The binder covers a patch of loops and short stretches of helix on phosphoglycerate mutase from Actinomycetes, a surface where two tryptophans sit among polar, charged and small nonpolar side chains. All structures and binding outcomes here are computed rather than measured.

Target sequence: MAASLTLLLVRHGQSEWNAAGLMQGQTPHVPLTELGHQQAARAAAELAGLARDGAGPGALLSSDLLRAVQTAEHCATATGLGVGTTPALREQGYGVLEGRPSRELWDVVDWTDPHWSAEGGESLAQLHGRVAALLGQLLADPPAPVLALVTHGDTIRAAQAVAAGLGPDRLPAVTPHNGSVTRLELDG

Starting minibinder, 68 residues: MIRLSEEEKNRFVERLIDAAEAANESPSPNQLGYARSQVDDFEDPADLVEEIARVANLPGLTEEQLFS

In silico complex, binder last:
């Protein structure tokens, strides 16, 4: 068998800027809300439940953005795993648009062009590329057969596209909810 | 068949934002742009509502919220 890896992709719990409707991107300092902490605890319990069934993660990596780190801390407590962090798991950068109300930006962001980016931000192609590089590295040298990744909505969409062999113009339309756990299989 | 003017599609997006906020959701600009693009692809408003509910994580979304 070629190398394989099971990913458990956790979208961070609700952040204060999720609740306020503000564009976050790679803004580093936004914490979870009280609801966000509850969602993170439920995700953590799901991971611990998988561990009791012999299907749990053997390692835990997180985006280094505060909302992801806070979610990963719940997961670490529930599973007994240490938390590694990497900027490769960050959300799509939105640069100068970060902090603005999302309701003002739906006709500014060109979702149909994978090369469009805000000033100081990232395009979908750039997001897809760094996720592909990360997943390739993890598949080549997996820290465990099952790996939990605490990350962000568009990053999960990119990971799904990469795993399916789809380009940055083909990210899935669905964004998983805050605190969700999405299972993804990678085969080498 | 759903046929909306460009202004009506913009109003559709504003209504979707309002419904999402009422449900403690904050759809991204990508989700909102996708939702707007789907309006002309459905004959039955109920089918459009089902697709948008799936994409934006709004399982309680109703036709009344989007089209009243």
């Amino acid at each position: 068998m070629a190398a394989s890896l099971t990913l458990l992709l956790v979208r961070h719990g609700q952040s204060e800027w999720n609740a306020a409707g503000l564009m976050q991107g790679q803004t580093p300092h936004v914490p979870l809300t009280e609801l966000g902490h509850q969602q993170a605890a439920r995700a953590a319990a799901e991971l611990a439940g998988l561990a009791r069934d012999g299907a749990g993660p053997g390692a835990l990596l997180s985006s280094d953005l505060l909302r992801a780190v806070q979610t990963a801390e719940h997961c670490a407590t529930a599973t007994g795993l240490g938390v590694g962090t990497t900027p490769a798991l960050r959300e799509q950068g939105y640069g100068v648009l970060e902090g603005r109300p999302s309701r003002e930006l739906w006709d500014v962001v060109d979702w149909t062009d994978p090369h469009w980016s805000a000033e100081g931000g990232e395009s979908l192609a750039q997001l897809h590329g760094r996720v592909a590089a990360l997943l390739g590295q993890l598949l080549a040298d997996p820290p465990a057969p099952v790996l939990a990744l605490v990350t962000h909505g568009d990053t999960i969409r990119a990971a799904q596209a990469v795993a399916a062999g789809l380009g940055p113009d083909r990210l899935p339309a669905v964004t998983p909810h805050n605190g969700s756990v999405t299972r993804l299989e990678l085969d080498g | 068949m759903i046929r909306l003017s460009e202004e009506e599609k913009n109003r559709f997006v504003e209504r979707l934002i309002d419904a999402a906020e009422a449900a403690n959701e904050s759809p991204s600009p990508n989700q909102l742009g996708y939702a707007r693009s789907q309006v002309d692809d459905f004959e039955d408003p109920a089918d459009l509502v089902e697709e948008i509910a799936r994409v934006a994580n709004l399982p309680g979304l109703t036709e009344e919220q989007l089209f009243s």

At the start, the binder's first helix lies against target R103 and W106, its second runs across target W106 and W111, and its third, with the following loop, meets the target loop from A173 to H177. Each mutant is made from the best design so far, the incumbent, and compared with it. Edits always refer to binder residues.

R36W replaces an arginine in helix 2 that rests against target W106. Predicted binding of the target deteriorates after this edit. The tryptophan keeps the same partner, while binder N30 gains a hydrogen bond to target D154 and loses contact with target W111. Pairing two aromatic rings apparently offers no advantage here.

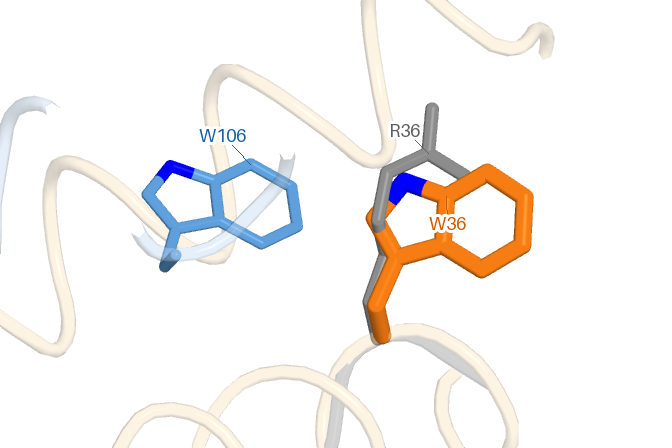
R36W beside target W106, with the old side chain in gray, the new one in orange and target residues in blue. These views use one predicted model apiece and draw its polar contacts as dashes; some don't hold up in repeat predictions, and the text doesn't count them.

Q31N shortens a helix 2 glutamine that only grazes target T175. For this variant, predicted affinity falls relative to the incumbent. The asparagine hydrogen-bonds to target T175 and the backbone of target A173, and binder S26 bonds to the backbone of target N18. Binder N30, however, loses its bond to target Y94, which may outweigh those gains.

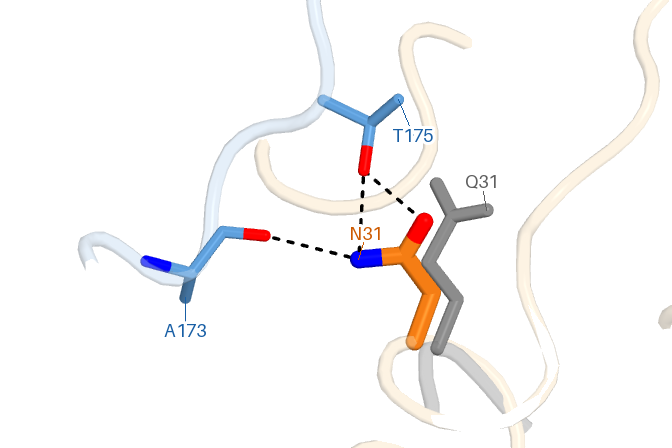
Q31N with target A173 and T175.

Q31H puts an imidazole ring in place of the same glutamine beside target T175. The modelled complex binds less tightly than the incumbent's. The binder cannot be placed reliably, so contacts offer no explanation.

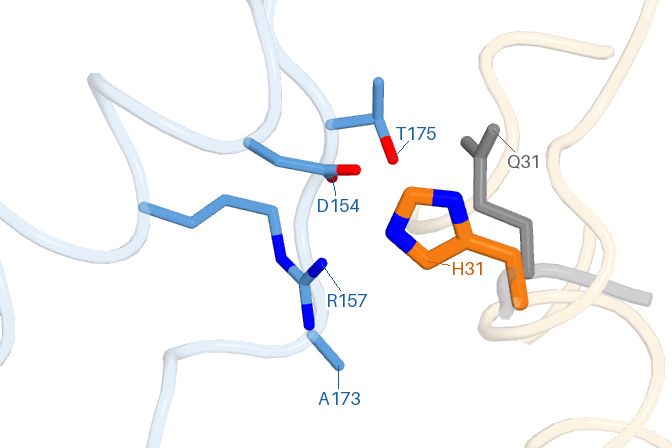
Q31H with target D154, R157, A173 and T175.

V13F and V55L enlarge two valines, one in helix 1 against target W106 and one in helix 3 against target A173. Relative to the incumbent, the pair is predicted to bind worse. No dependable arrangement of the complex emerges. Crowding is plausible at either site, but the edits cannot be judged separately.

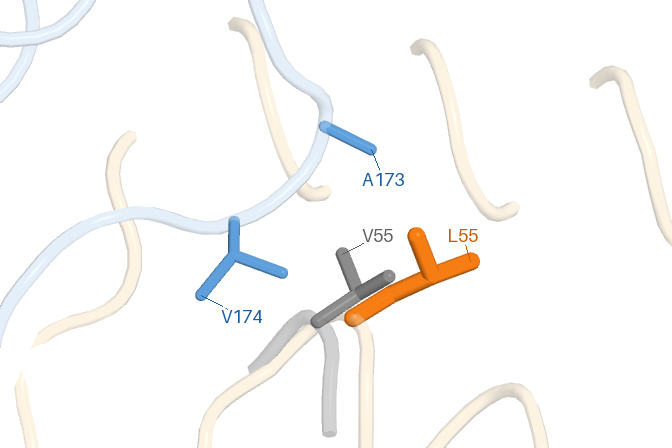
V55L with target A173 and V174.

A56F places a large aromatic ring in helix 3, where the alanine makes no lasting contact with the target. Predicted binding improves, and this mutant becomes the incumbent. The phenylalanine has no steady target partner either. Elsewhere, binder N24 meets target L35, binder S26 hydrogen-bonds to the backbone of target N18, and binder N30 bonds to target Q92, while binder N57 leaves target H177. The benefit seems indirect, perhaps through a change in the binder's own packing.

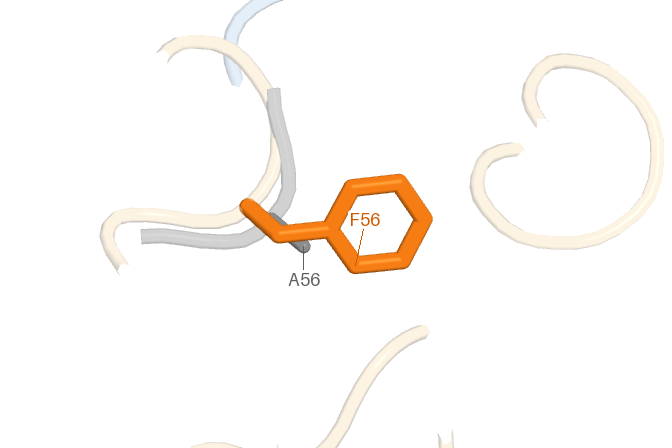
A56F, with no target residue close enough to be drawn.

N30Q and V55W come together. In helix 2, binder N30 hydrogen-bonds to target Q92 and Y94 and touches target W111, while binder V55 lies against target A173 and V174. For this variant, computed affinity falls relative to the incumbent. The glutamine keeps its predecessor's partners and adds target V109, whereas the tryptophan retains only target A173. Binder P29 gains contact with target W106, and binder N24 loses target L35. The lost packing may matter, though this mutant cannot assign it to either edit.

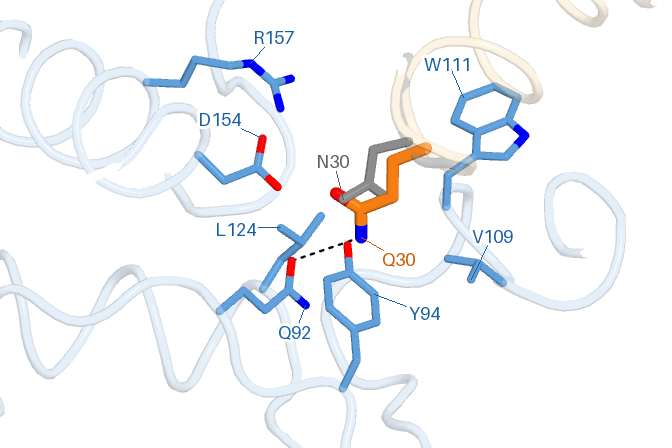
N30Q among target Q92, Y94, V109, W111 and their neighbours.

E25D shortens a glutamate in the loop before helix 2 that just brushes target H177, and Y34V removes a helix 2 ring lying on target W111 and A173. The complex is predicted to bind more tightly than the incumbent's, and both edits are carried forward.

The binder settles into a different position. Its D25 forms a salt bridge with target R11, rests on target H177 and hydrogen-bonds to the backbone of target N178, while its V34 still touches target W111. The binder's backbone gains bonds from N24 to target Q39 and from S26 to target R11 and N178. Helix 1 gives up contacts with target R103 and part of its hold on target W106. The shorter acid and the smaller hydrophobic group may together let the loop seat closely, but neither is tested alone.

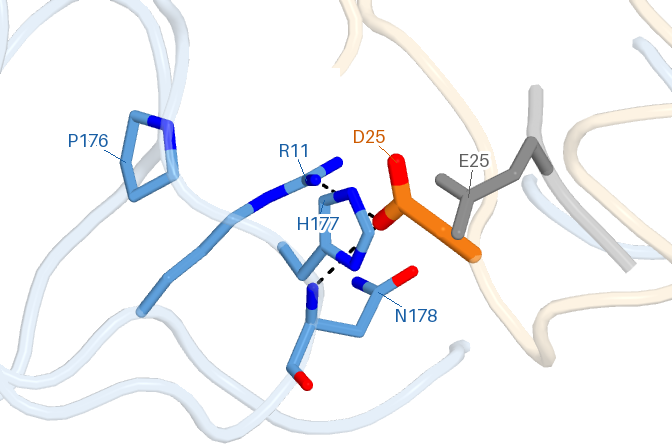
E25D with target R11, P176, H177 and N178.

N30L and R36L put leucines at two helix 2 positions. Binder N30 now lies against target W111 and hydrogen-bonds to that residue's backbone and to target R157, and binder R36 leans on target W106. Relative to the incumbent, the pair is expected to bind far worse. No reliable binding position is found. A leucine side chain cannot make the amide's hydrogen bonds, a likely cost, though losing the arginine may also contribute.

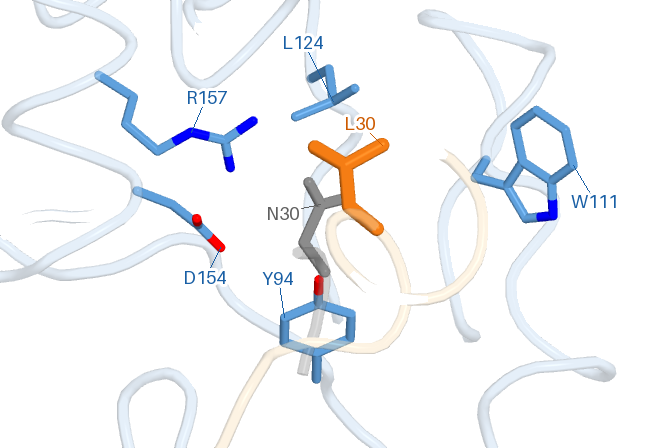
N30L with target Y94, W111, L124, D154 and R157.

N30Q, on its own, lengthens the amide that bonds to target R157 and the backbone of target W111. Modelled binding improves, making this the new incumbent. The glutamine preserves those bonds and the packing against target W111, and it also reaches target L124, while binder P29 picks up target S102. The extra methylene probably adds contact without sacrificing polar partners. The earlier mutant containing N30Q also carried V55W and preceded the binder's repositioning, and either difference could explain the contrast.

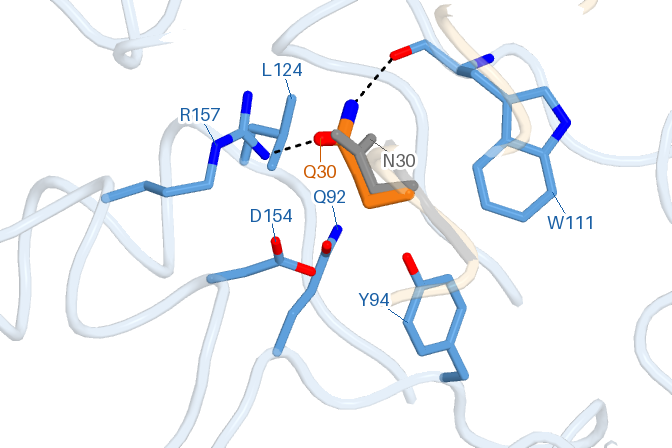
N30Q among target W111, L124, R157 and their neighbours.

V55W enlarges the valine on target A173, and S68G trims the binder's terminal serine, which has no stable target contact. For this variant, predicted affinity falls sharply relative to the incumbent. The tryptophan still touches target A173 and the glycine remains unengaged, but the binder moves. Helix 1 regains contacts with target R103 and W106, while binder N24 loses target L35 and Q39, and binder D25 loses its salt bridge to target R11. Unseating this loop is the likely cost.

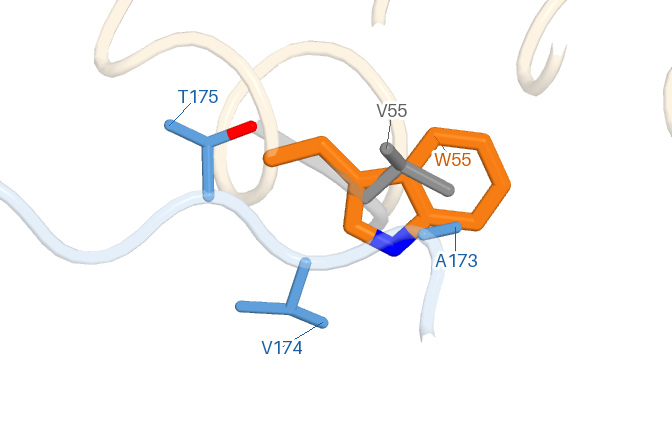
V55W with target A173, V174 and T175.

P27A replaces a loop proline that skims target R11, and G33R replaces a helix 2 glycine in faint contact with target W106 and W111. The modelled complex binds far less tightly than the incumbent's, and its geometry is uncertain. Arginine may not fit beside the tryptophans, or the loop may need proline's rigidity.

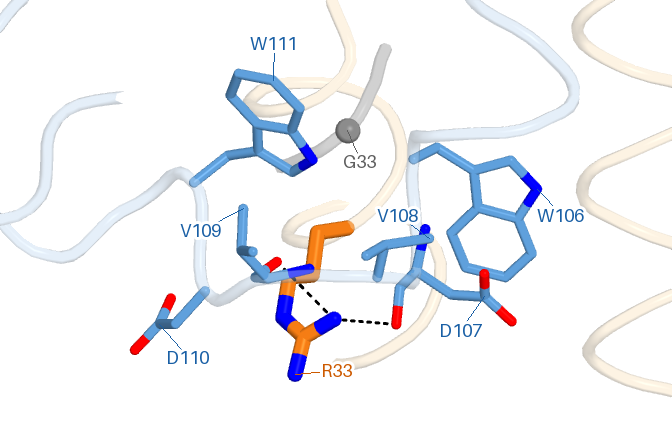
G33R beside the target stretch from W106 to W111.

N24D accompanies V55W. Binder N24, a loop residue, rests on target L35 and bonds through its backbone to target Q39, and binder V55 sits on target A173. Relative to the incumbent, the pair is predicted to bind far worse. The aspartate holds no steady contact, while the tryptophan keeps target A173 and adds a backbone-to-backbone bond with target T175. Binder P29 loses target S102, and binder F56 loses a backbone bond to target H177. Either edit could be responsible.

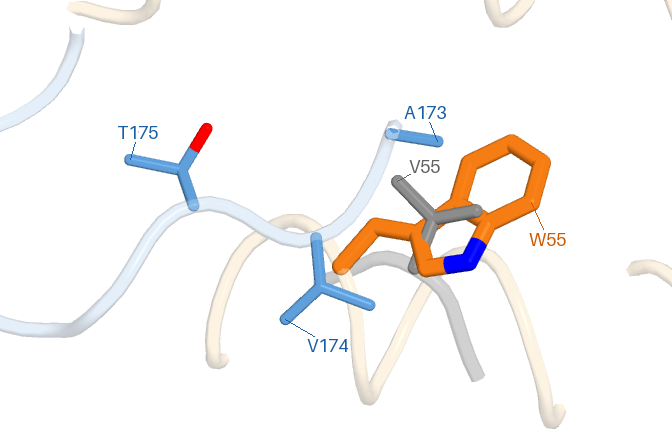
V55W beside target A173, V174 and T175.

N24D alone turns the amide next to target L35 and Q39 into an acid. Computed binding deteriorates greatly. The aspartate loses both partners and merely grazes target Q14. Since the two side chains are nearly the same size, the likely trouble is charge, which is costly to hold against a nonpolar leucine.

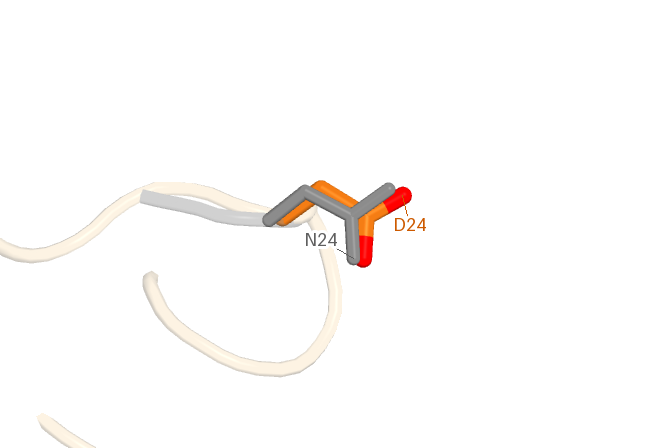
N24D, with the old binder laid onto the new pose and no target residue close enough to be drawn.

V55W alone replaces the valine against target A173. For this variant, expected affinity falls steeply relative to the incumbent. The tryptophan touches target A173 and makes the backbone bond to target T175, but the binder shifts. Helix 1 gains contacts with target R103 and W106 as binder N24 and D25 lose their holds on target L35, Q39 and R11. This edit is thus enough for a large predicted loss, probably because its bulk disturbs how the rest of the binder sits.

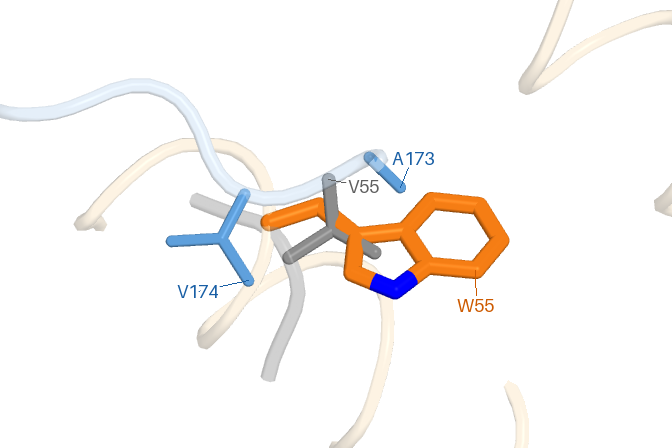
V55W with target A173 and V174.

N10F and V34F introduce phenylalanines in place of a helix 1 asparagine that hardly reaches target W106 and the helix 2 valine on target W111. The complex is predicted to bind far less tightly than the incumbent's. The binder has no trustworthy placement. Restoring a ring at binder position 34 might obstruct the close fit, but N10F cannot be ruled out.

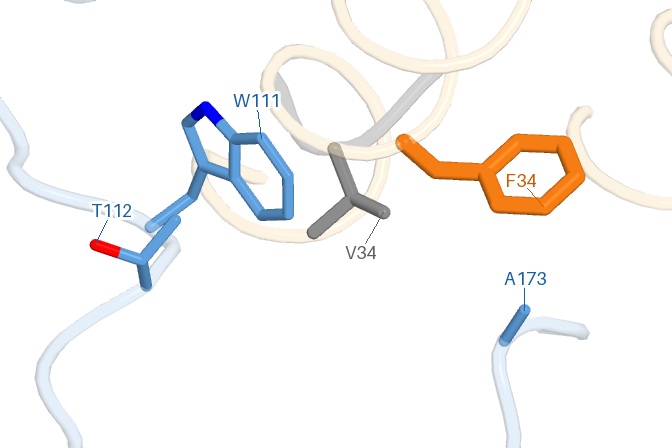
V34F with target W111, T112 and A173.

N10D puts a negative charge in place of that same asparagine at the edge of target W106. Relative to the incumbent, it is expected to bind about the same, and the edit is not kept. The aspartate's contact is just as faint, which probably explains why the charge matters little.

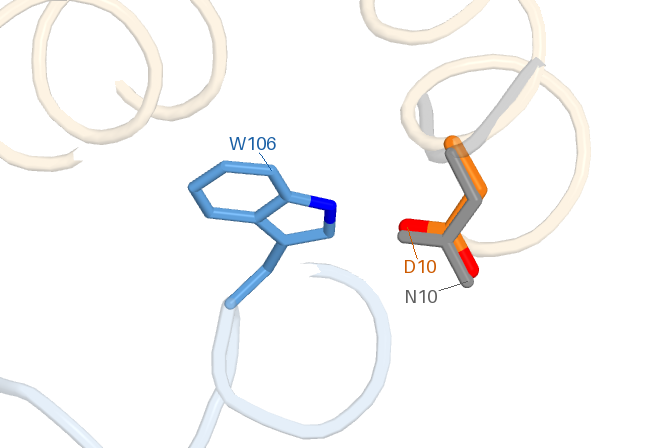
N10D with target W106.

V55L lengthens the valine on target A173, and N57D puts an acid in place of the nearby loop asparagine resting on target H177. Predicted binding deteriorates greatly after these edits. The leucine touches target A173 and V174, while the aspartate nearly loses target H177. Added bulk, added charge or both may be responsible.

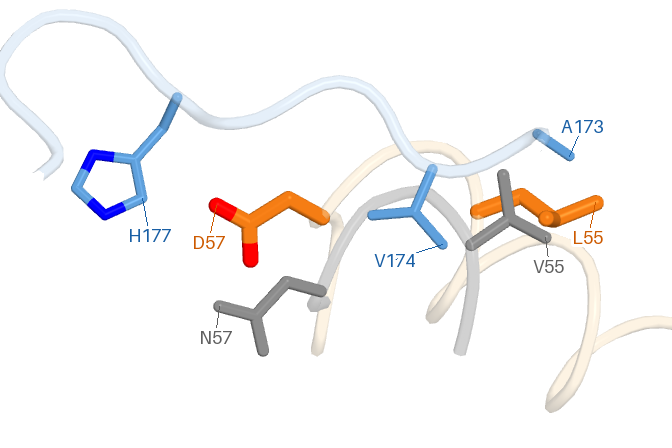
V55L and N57D with target A173, V174 and H177.

The best design overall carries E25D, N30Q, Y34V and A56F. It is predicted to bind far better than the starting minibinder, and its interface is modelled with confidence.

Final sequence: MIRLSEEEKNRFVERLIDAAEAANDSPSPQQLGVARSQVDDFEDPADLVEEIARVFNLPGLTEEQLFS

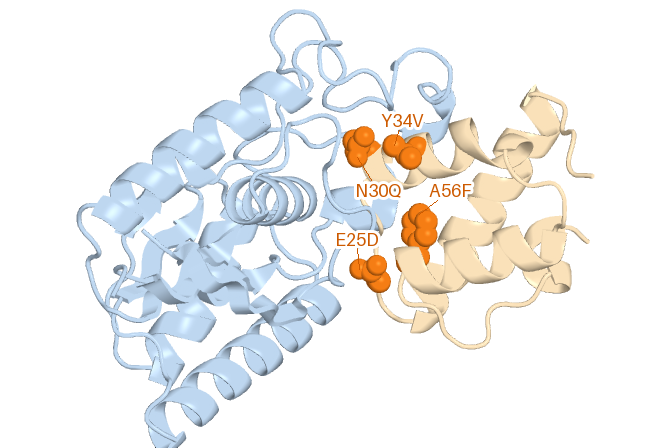
The whole final complex, with the target in pale blue, the binder in pale orange and side chains that differ from the start as orange spheres.

The predictions favor a binder whose loop before helix 2 sits closely on the target. That means a neutral asparagine at binder position 24 against target L35, a short acid at 25 paired with target R11, and backbone bonds to target Q39, R11 and N178, with binder S28 bonding to target D154.

In helix 2, they favor a long amide at binder position 30, which reaches target W111, L124 and R157, and glutamine at 31 beside target A173 and T175. Compact binder residues P29 and V34 cover target W111, while binder V13, L32 and R36 supply hydrocarbon surface for target W106. Around the end of helix 3, the preferred set is a small valine at binder position 55 on target A173, phenylalanine at 56, whose backbone bonds to target H177, and a neutral asparagine at 57 against that histidine.

The clearest things to avoid, each predicted to weaken binding on its own, are aspartate at binder position 24, tryptophan at 55 or 36, and asparagine or histidine at 31. Leucine at 30 or 55, bulky side chains at 33 or 34, and an acid at 57 are also suspect, although the evidence against them comes only from paired edits.